The starting design was a minibinder of 67 residues, built as two helices and modelled against a PsbP C-terminal domain-containing protein from Planctomycetia. Everything you will hear about structures and binding came from computer prediction, and none of it was measured in the lab.

Here is the target: MRGFIAGFAVLVVAGSLTAQADKPYDSKEGRYSVAFPGKPTTDSKKAGELTLNTAAVEAKGVGYIVIHSDLPADTVKASKAEDILENGEKGLVMNFKAKVTKSQPTTFGKEKYPARNVTAEVKVDATTLKLRLLIVLANNRVYQVLAVGSEDVVGGPMTEKFFESFEIRK

And here is the starting binder: MSSIEKLFEELEKQFEENKEEWRKEFADSFGDNEKALDILVEYGLLNFGALAYMILKVLERIKREEQ

Co-folded model of the target and the binder:
Amino acid sequence: MRGFIAGFAVLVVAGSLTAQADKPYDSKEGRYSVAFPGKPTTDSKKAGELTLNTAAVEAKGVGYIVIHSDLPADTVKASKAEDILENGEKGLVMNFKAKVTKSQPTTFGKEKYPARNVTAEVKVDATTLKLRLLIVLANNRVYQVLAVGSEDVVGGPMTEKFFESFEIRK
Amino acid sequence: MSSIEKLFEELEKQFEENKEEWRKEFADSFGDNEKALDILVEYGLLNFGALAYMILKVLERIKREEQ
């Protein structure tokens, strides 16, 4: 069953290529877990007081990413949570000329963190991509949980598992 | 240079051109707090890079599958 048979079975059974990892991805630094449909690539970039931490994977034409960053406490105090959450949405519109199709304030988790659900379309060249974004403000930490892909694939069960599995730990 | 790489360069150029408009969008919400505004503009810049990277990866996958 090893090697050559798995090669043929994998070619025939594309479903095994869409399987989620055996266990959720656990980010100790980010204090979150999520089931990516593959092993994510991680990165950390600094600019001034900010560090942007990413974990990302592309699977079957859908991109999955979790981003977290800590904002300075005095920036959060000086802001409405709604304005912070809208920053990501406004960035999509201004930088990608996204057409927002859904934008809804909500809460996330048992702690009822301020959050926002966004669905948008981005047209790049001749390709239209559909984008689903959950933004969560957990105290000073902003999480962004995003899936992007063409409409025919982005709405599938792999994407539902990704969003349903996202958890923030205290 | 590939068409996807050219598209990425165009996106970076559009961000630089939109930066002052972005600042204006938030200025009404933050009033005179220039430090908070500067932080949120910087956060938007970092966030743009991460999102652009993922969009590029998805477009590269789509292009490969069309061939």

The binder's first helix lay along a helix of the target, with binder W22 and F26 around target N87. Its second helix ran across the target's strands, setting Y43 against target L71 and V142, and F48, L51, A52 and I55 around target F96. A script chose the edits, each time changing the best design so far, which I will call the working design.

Trial 1 brought E42A and L46M, and I would flag it as a possible no-op for predicted affinity. Both sat in the second helix. Alanine 42 kept the glutamate's contact with target L50 and added A47. Methionine 46 kept target L52 but traded A47 and L50 for I67 and S69. One greasy contact had apparently replaced another, and the starting design remained the working design.

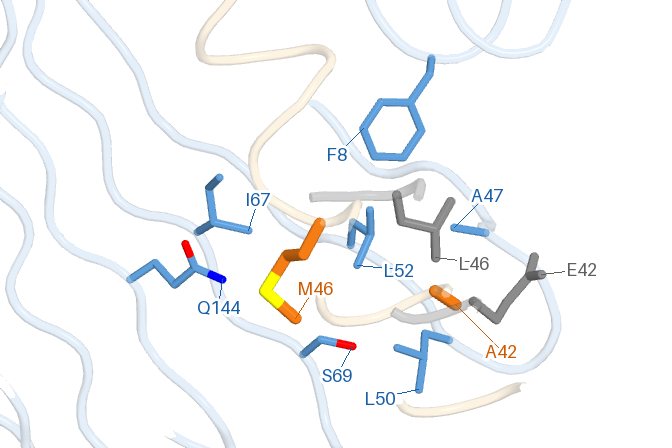
Binder edits L46M and E42A near target A47, L50, L52, I67 and S69, with old side chains gray, new ones orange and target residues blue. These views use one predicted model apiece and draw its polar contacts as dashes; the text counts only contacts that most of the models share.

Once Y43F and A50K were introduced in trial 2, the predicted interaction persisted much as before. Without its hydroxyl, binder residue 43 lost the hydrogen bond to target Q144, but the ring still lay against target S69, L71 and V142. Further along the second helix, lysine 50 formed a salt bridge with target D43, where alanine had only grazed the strands. Either both changes mattered little or they cancelled, and neither was kept.

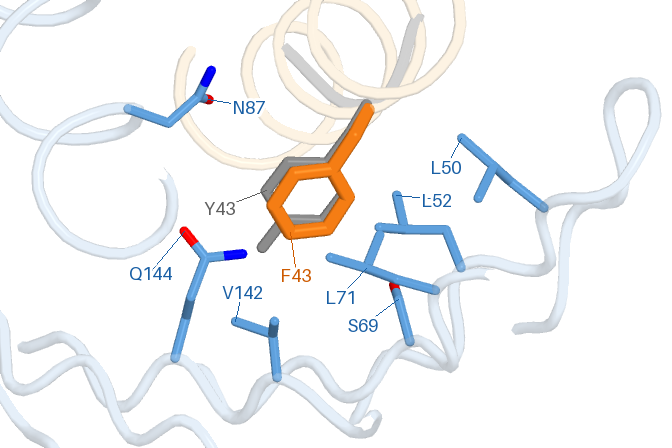
Binder edit Y43F among target S69, L71, V142 and Q144.

With L7Y and N33F in place in trial 3, predicted binding fell. Binder L7, early in the first helix, had rested on target V124, while N33, in the connecting loop, had just brushed target A78. The edited binder could not be placed reliably, so I have no new contacts to show you. Either ring may have been too bulky, and both were dropped.

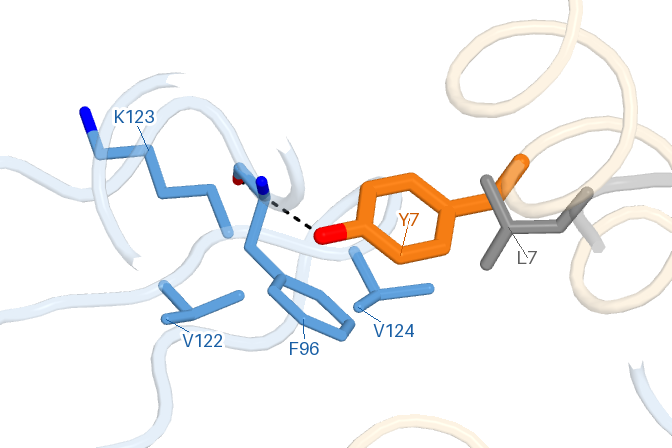
Binder edit L7Y near target F96, V122 and V124.

In trial 4 the binder was modified through F8Y and R61E, and its predicted affinity rose. Binder position 8, in the first helix, had no lasting contact with the target before or after. Late in the second helix, R61 had made a salt bridge with target E58, and glutamate now put like charges side by side, which should ordinarily repel. Binder F15 did gain contact with target F96, but the contacts do not really explain this result. Both edits entered the working design.

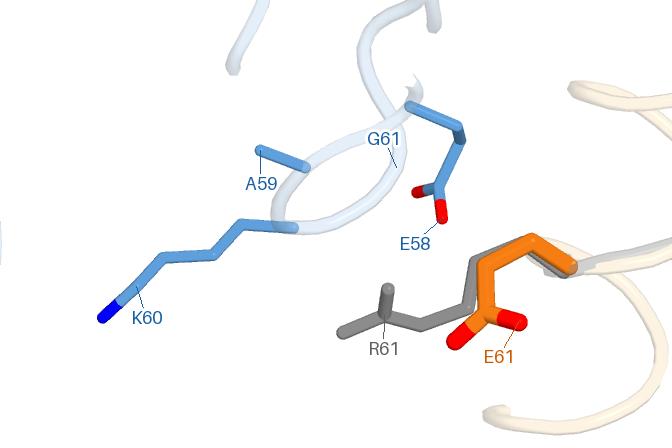
Binder edit R61E beside target E58 and K60.

Predicted binding after Y43H and L51I, in trial 5, remained comparable. Histidine 43 kept a ring against target L71 and V142, and hydrogen-bonded to target S69 instead of Q144. Isoleucine 51, in the middle of the second helix, held on to target F96 while exchanging I67 for L92 and L146. Each replacement preserved the general character of the original, which may be why the pair was tolerated. Neither was carried forward.

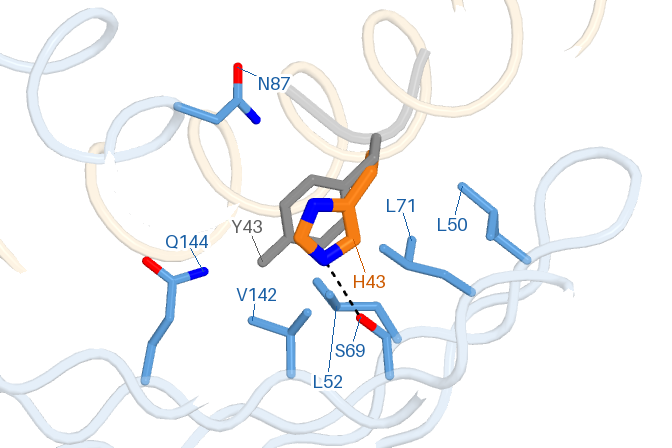
Binder edit Y43H among target S69, L71, V142 and Q144.

The predicted affinity conferred by F48L and V58Y, in trial 6, trailed far behind that of the working design. In the second helix, binder F48 had covered target G91, N95 and F96, and V58 had sat against target V148. Afterwards the model found no trustworthy placement for the binder. Losing a broad ring at one site or forcing one into the other could each have done the damage, and both edits were discarded.

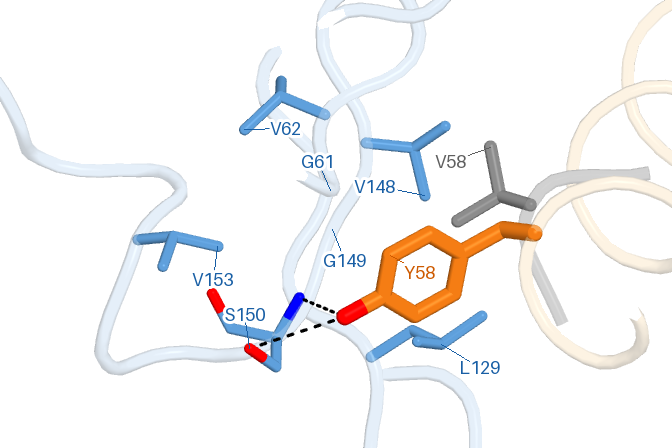
Binder edit V58Y near target V62, L129 and V148.

Trial 7, N47D with E65S, earned a flag for a possible loss of predicted affinity. Binder N47, in the second helix, had hydrogen-bonded to target Q144. Aspartate lost that bond and only skimmed target F4, L52 and I67, hydrophobic neighbours that offer a charge little compensation. At the helix's end, serine 65 gave up a faint contact with target K60 and G61. I suspect the aspartate, though the pair cannot tell us, and neither stayed.

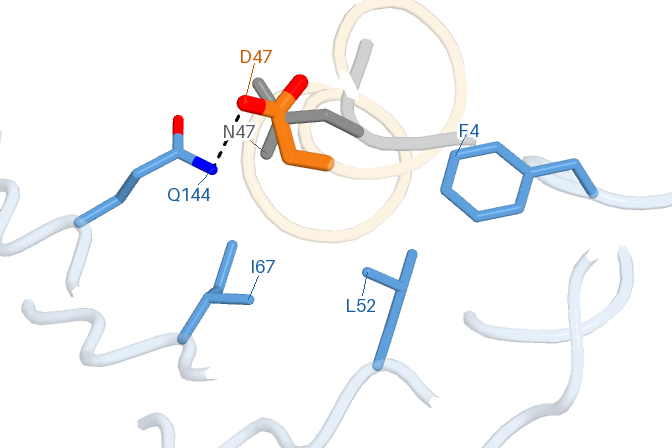
Binder edit N47D near target F4, L52, I67 and Q144.

Once I39H and A50Y were introduced in trial 8, the modelled interaction weakened. Early in the second helix, binder I39 had leaned on target L50 and P72. Histidine left L50 and made hydrogen bonds to target E49 and T75. Tyrosine 50 reached target F8, L11, L52 and T54, and hydrogen-bonded to target D43. So added contacts did not guarantee a better design, perhaps because polar groups must shed water to make them. Both edits were set aside.

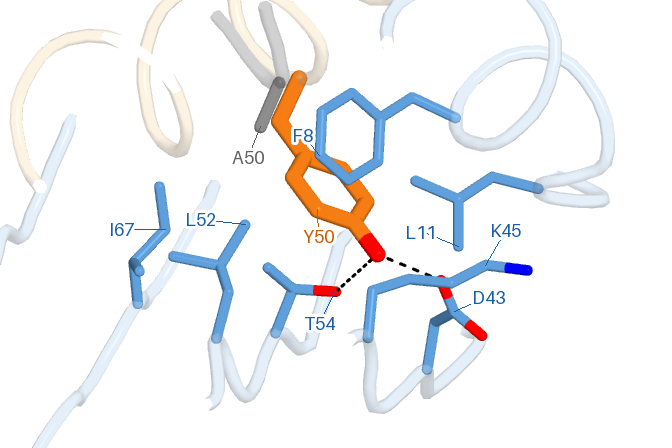
Binder edit A50Y among target F8, L11, D43, L52 and T54.

With F30Y alone in place in trial 9, predicted binding fell. At the end of the first helix, the phenylalanine had rested against target S79. Tyrosine lost that contact and hydrogen-bonded to target D83, while further back along the helix, binder F15 and N18 lost contacts with target N95. The hydroxyl may have nudged the helix out of its preferred position. The working design kept F30.

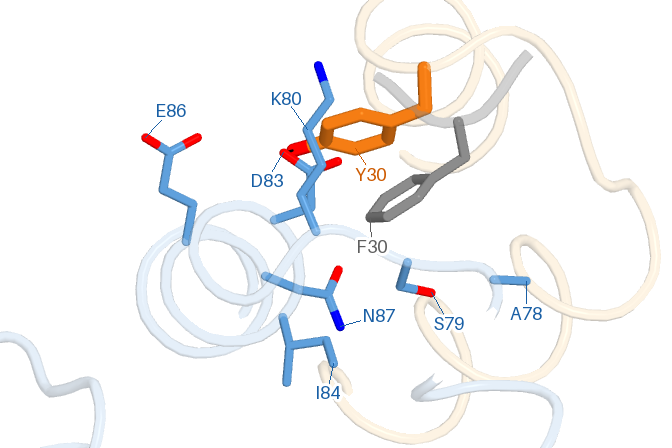
Binder edit F30Y near target S79 and D83.

In trial 10 the binder was modified through F15A, and its predicted affinity rose. This first-helix phenylalanine had touched target N95 and F96, whereas alanine touched only N95. Across on the second helix, binder L51 shifted from target F96 to G88 and L92, and Y43 lost its bond to target Q144. My inference is that removing a bulky ring let the helices settle more comfortably. F15A joined the working design.

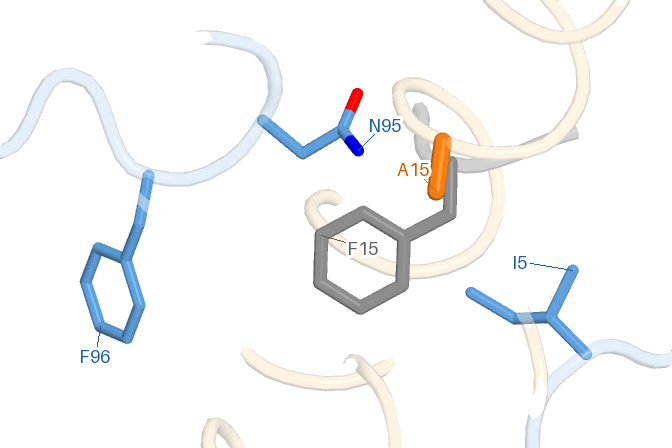
Binder edit F15A beside target N95 and F96.

Predicted binding after K35Q and Y53P, in trial 11, deteriorated. Near the start of the second helix, glutamine gave up the salt bridge that binder K35 had made with target E49. Proline 53 lost the tyrosine's contacts with target V10 and L11. Proline also lacks the backbone hydrogen that a helix needs, so it may have distorted this one. Either edit could be responsible, and neither was retained.

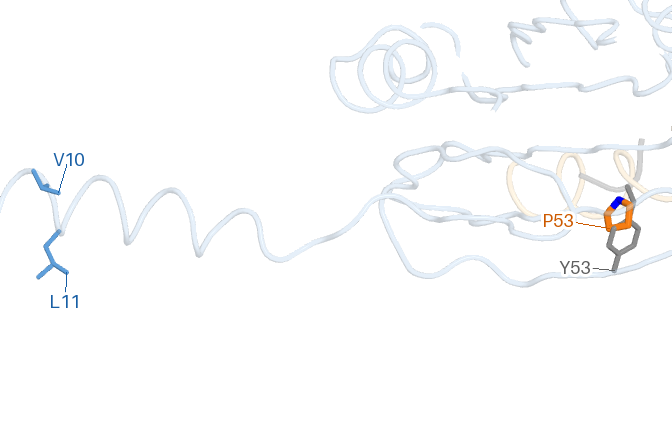
Binder edit Y53P near target V10 and L11.

The predicted affinity conferred by A15Y and I39Y, in trial 12, fell far short of the working design's. Binder A15 had sat against target N95, and I39 against target P72 and T75. With tyrosines at both, no dependable arrangement emerged. Crowding would fit the earlier benefit of shrinking position 15, but position 39 may have contributed too. Both were rejected.

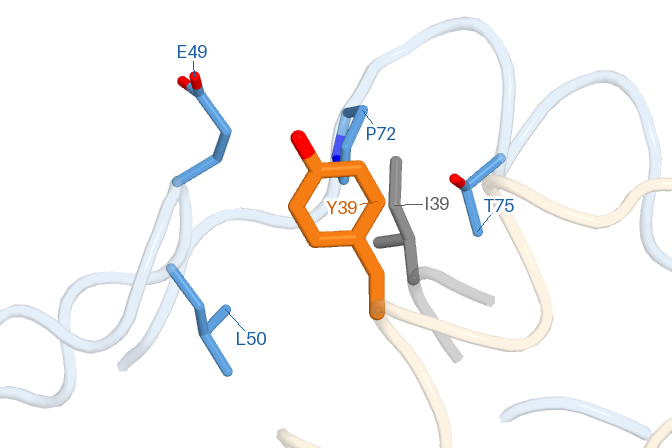
Binder edit I39Y near target E49, L50, P72 and T75.

Trial 13 was Y43D, and the flag here was for a possible large loss of predicted affinity. The binder's tyrosine had contacted target S69, L71, N87 and V142. Aspartate touched target L50 and hydrogen-bonded to S69, but no longer reached L71 or V142. Recall that phenylalanine and histidine, each with a partner edit, had kept those contacts and held level. This site seemed to want a ring rather than a short, charged group, and Y43 stayed.

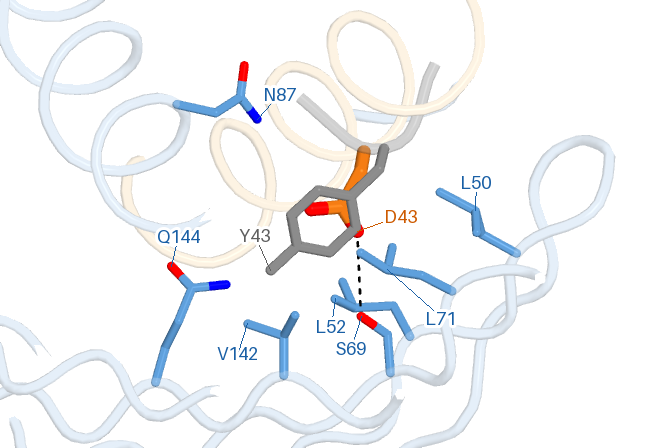
Binder edit Y43D among target L50, S69, L71 and V142.

Once F30Y was introduced again in trial 14, now alongside the inherited A15, the predicted interaction weakened sharply. This time the tyrosine kept target S79 and hydrogen-bonded to both target D83 and the backbone of K80. But binder S29 lost its own bond to D83, and A15 lost target N95. Again the hydroxyl found a partner while the first helix lost contacts elsewhere, which suggests a disturbed fit. The edit was dropped.

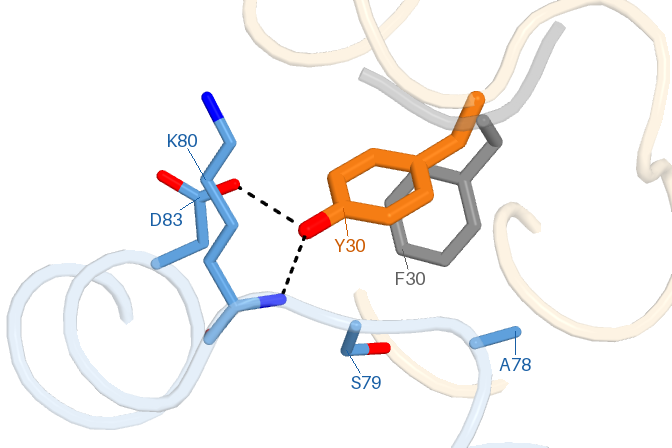
Binder edit F30Y near target S79, K80 and D83.

With N47A and M54F in place in trial 15, predicted binding rose. Alanine 47 surrendered the hydrogen bond to target Q144, as aspartate had, but brought no charge. Two turns along the second helix, methionine 54 had touched target G63 and I65, and phenylalanine extended this to A56, E58, Y64 and V148. Glycine has no side chain, so G63 plausibly left room for a flat ring. The credit belongs to the pair, and both entered the working design.

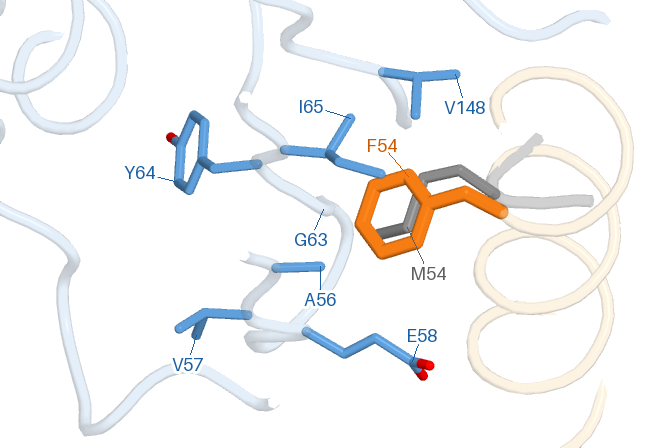
Binder edit M54F against target A56, E58, G63, Y64, I65 and V148.

In trial 16 the binder was modified through A52L, and its predicted affinity fell steeply. Alanine and leucine both touched target F96 from the second helix. With leucine, however, binder L11 lost F96, and Q14 lost its hydrogen bond to the backbone of target N95. The larger side chain probably wedged the first helix away, and A52 stayed.

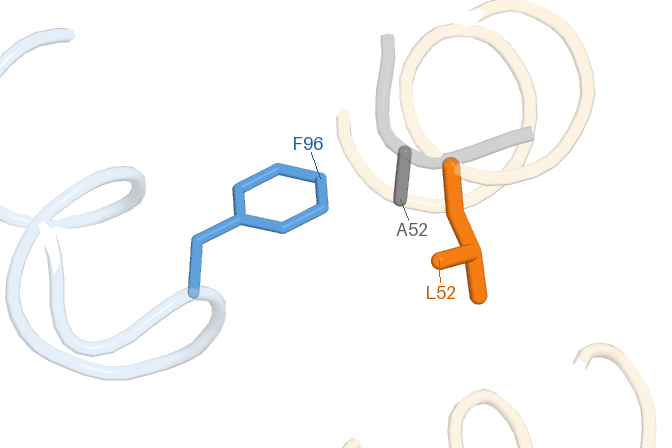
Binder edit A52L against target F96.

The best design overall was therefore the one from trial 15, carrying F8Y, F15A, N47A, M54F and R61E. Its predicted binding was far better than the starting design's, and its interface was modelled with confidence.

Here is its sequence: MSSIEKLYEELEKQAEENKEEWRKEFADSFGDNEKALDILVEYGLLAFGALAYFILKVLEEIKREEQ

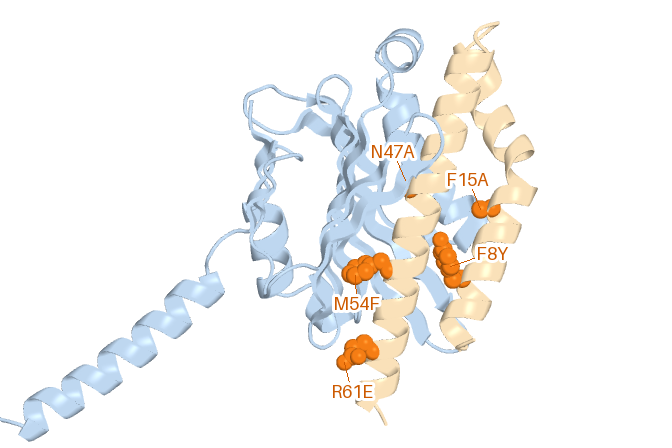
The final complex, with the target pale blue, the binder pale orange and side chains that differ from the start as orange spheres.

So what did this target want from a binder? The predictions favored a hydrophobic cluster around target F96, supplied by binder L11, F48, I55 and L56, with small alanines at nearby positions 15 and 52. They favored a ring at binder 43 against target L71 and V142, and phenylalanine over tyrosine at 30. Phenylalanine 54 over target G63 was favored together with alanine 47. Binder W22 and F26 flanked target N87 in the final model, though neither was ever varied.

The clearest things to avoid, by these predictions, were aspartate at binder 43, a hydroxyl on the ring at 30 and extra bulk at 52. Paired edits also cast suspicion on large rings at 7, 15, 33, 39 and 58, aspartate at 47 and proline at 53. Across the trials, the predictions seemed to reward side chains that fitted the available space more than those that added a hydrogen bond or salt bridge.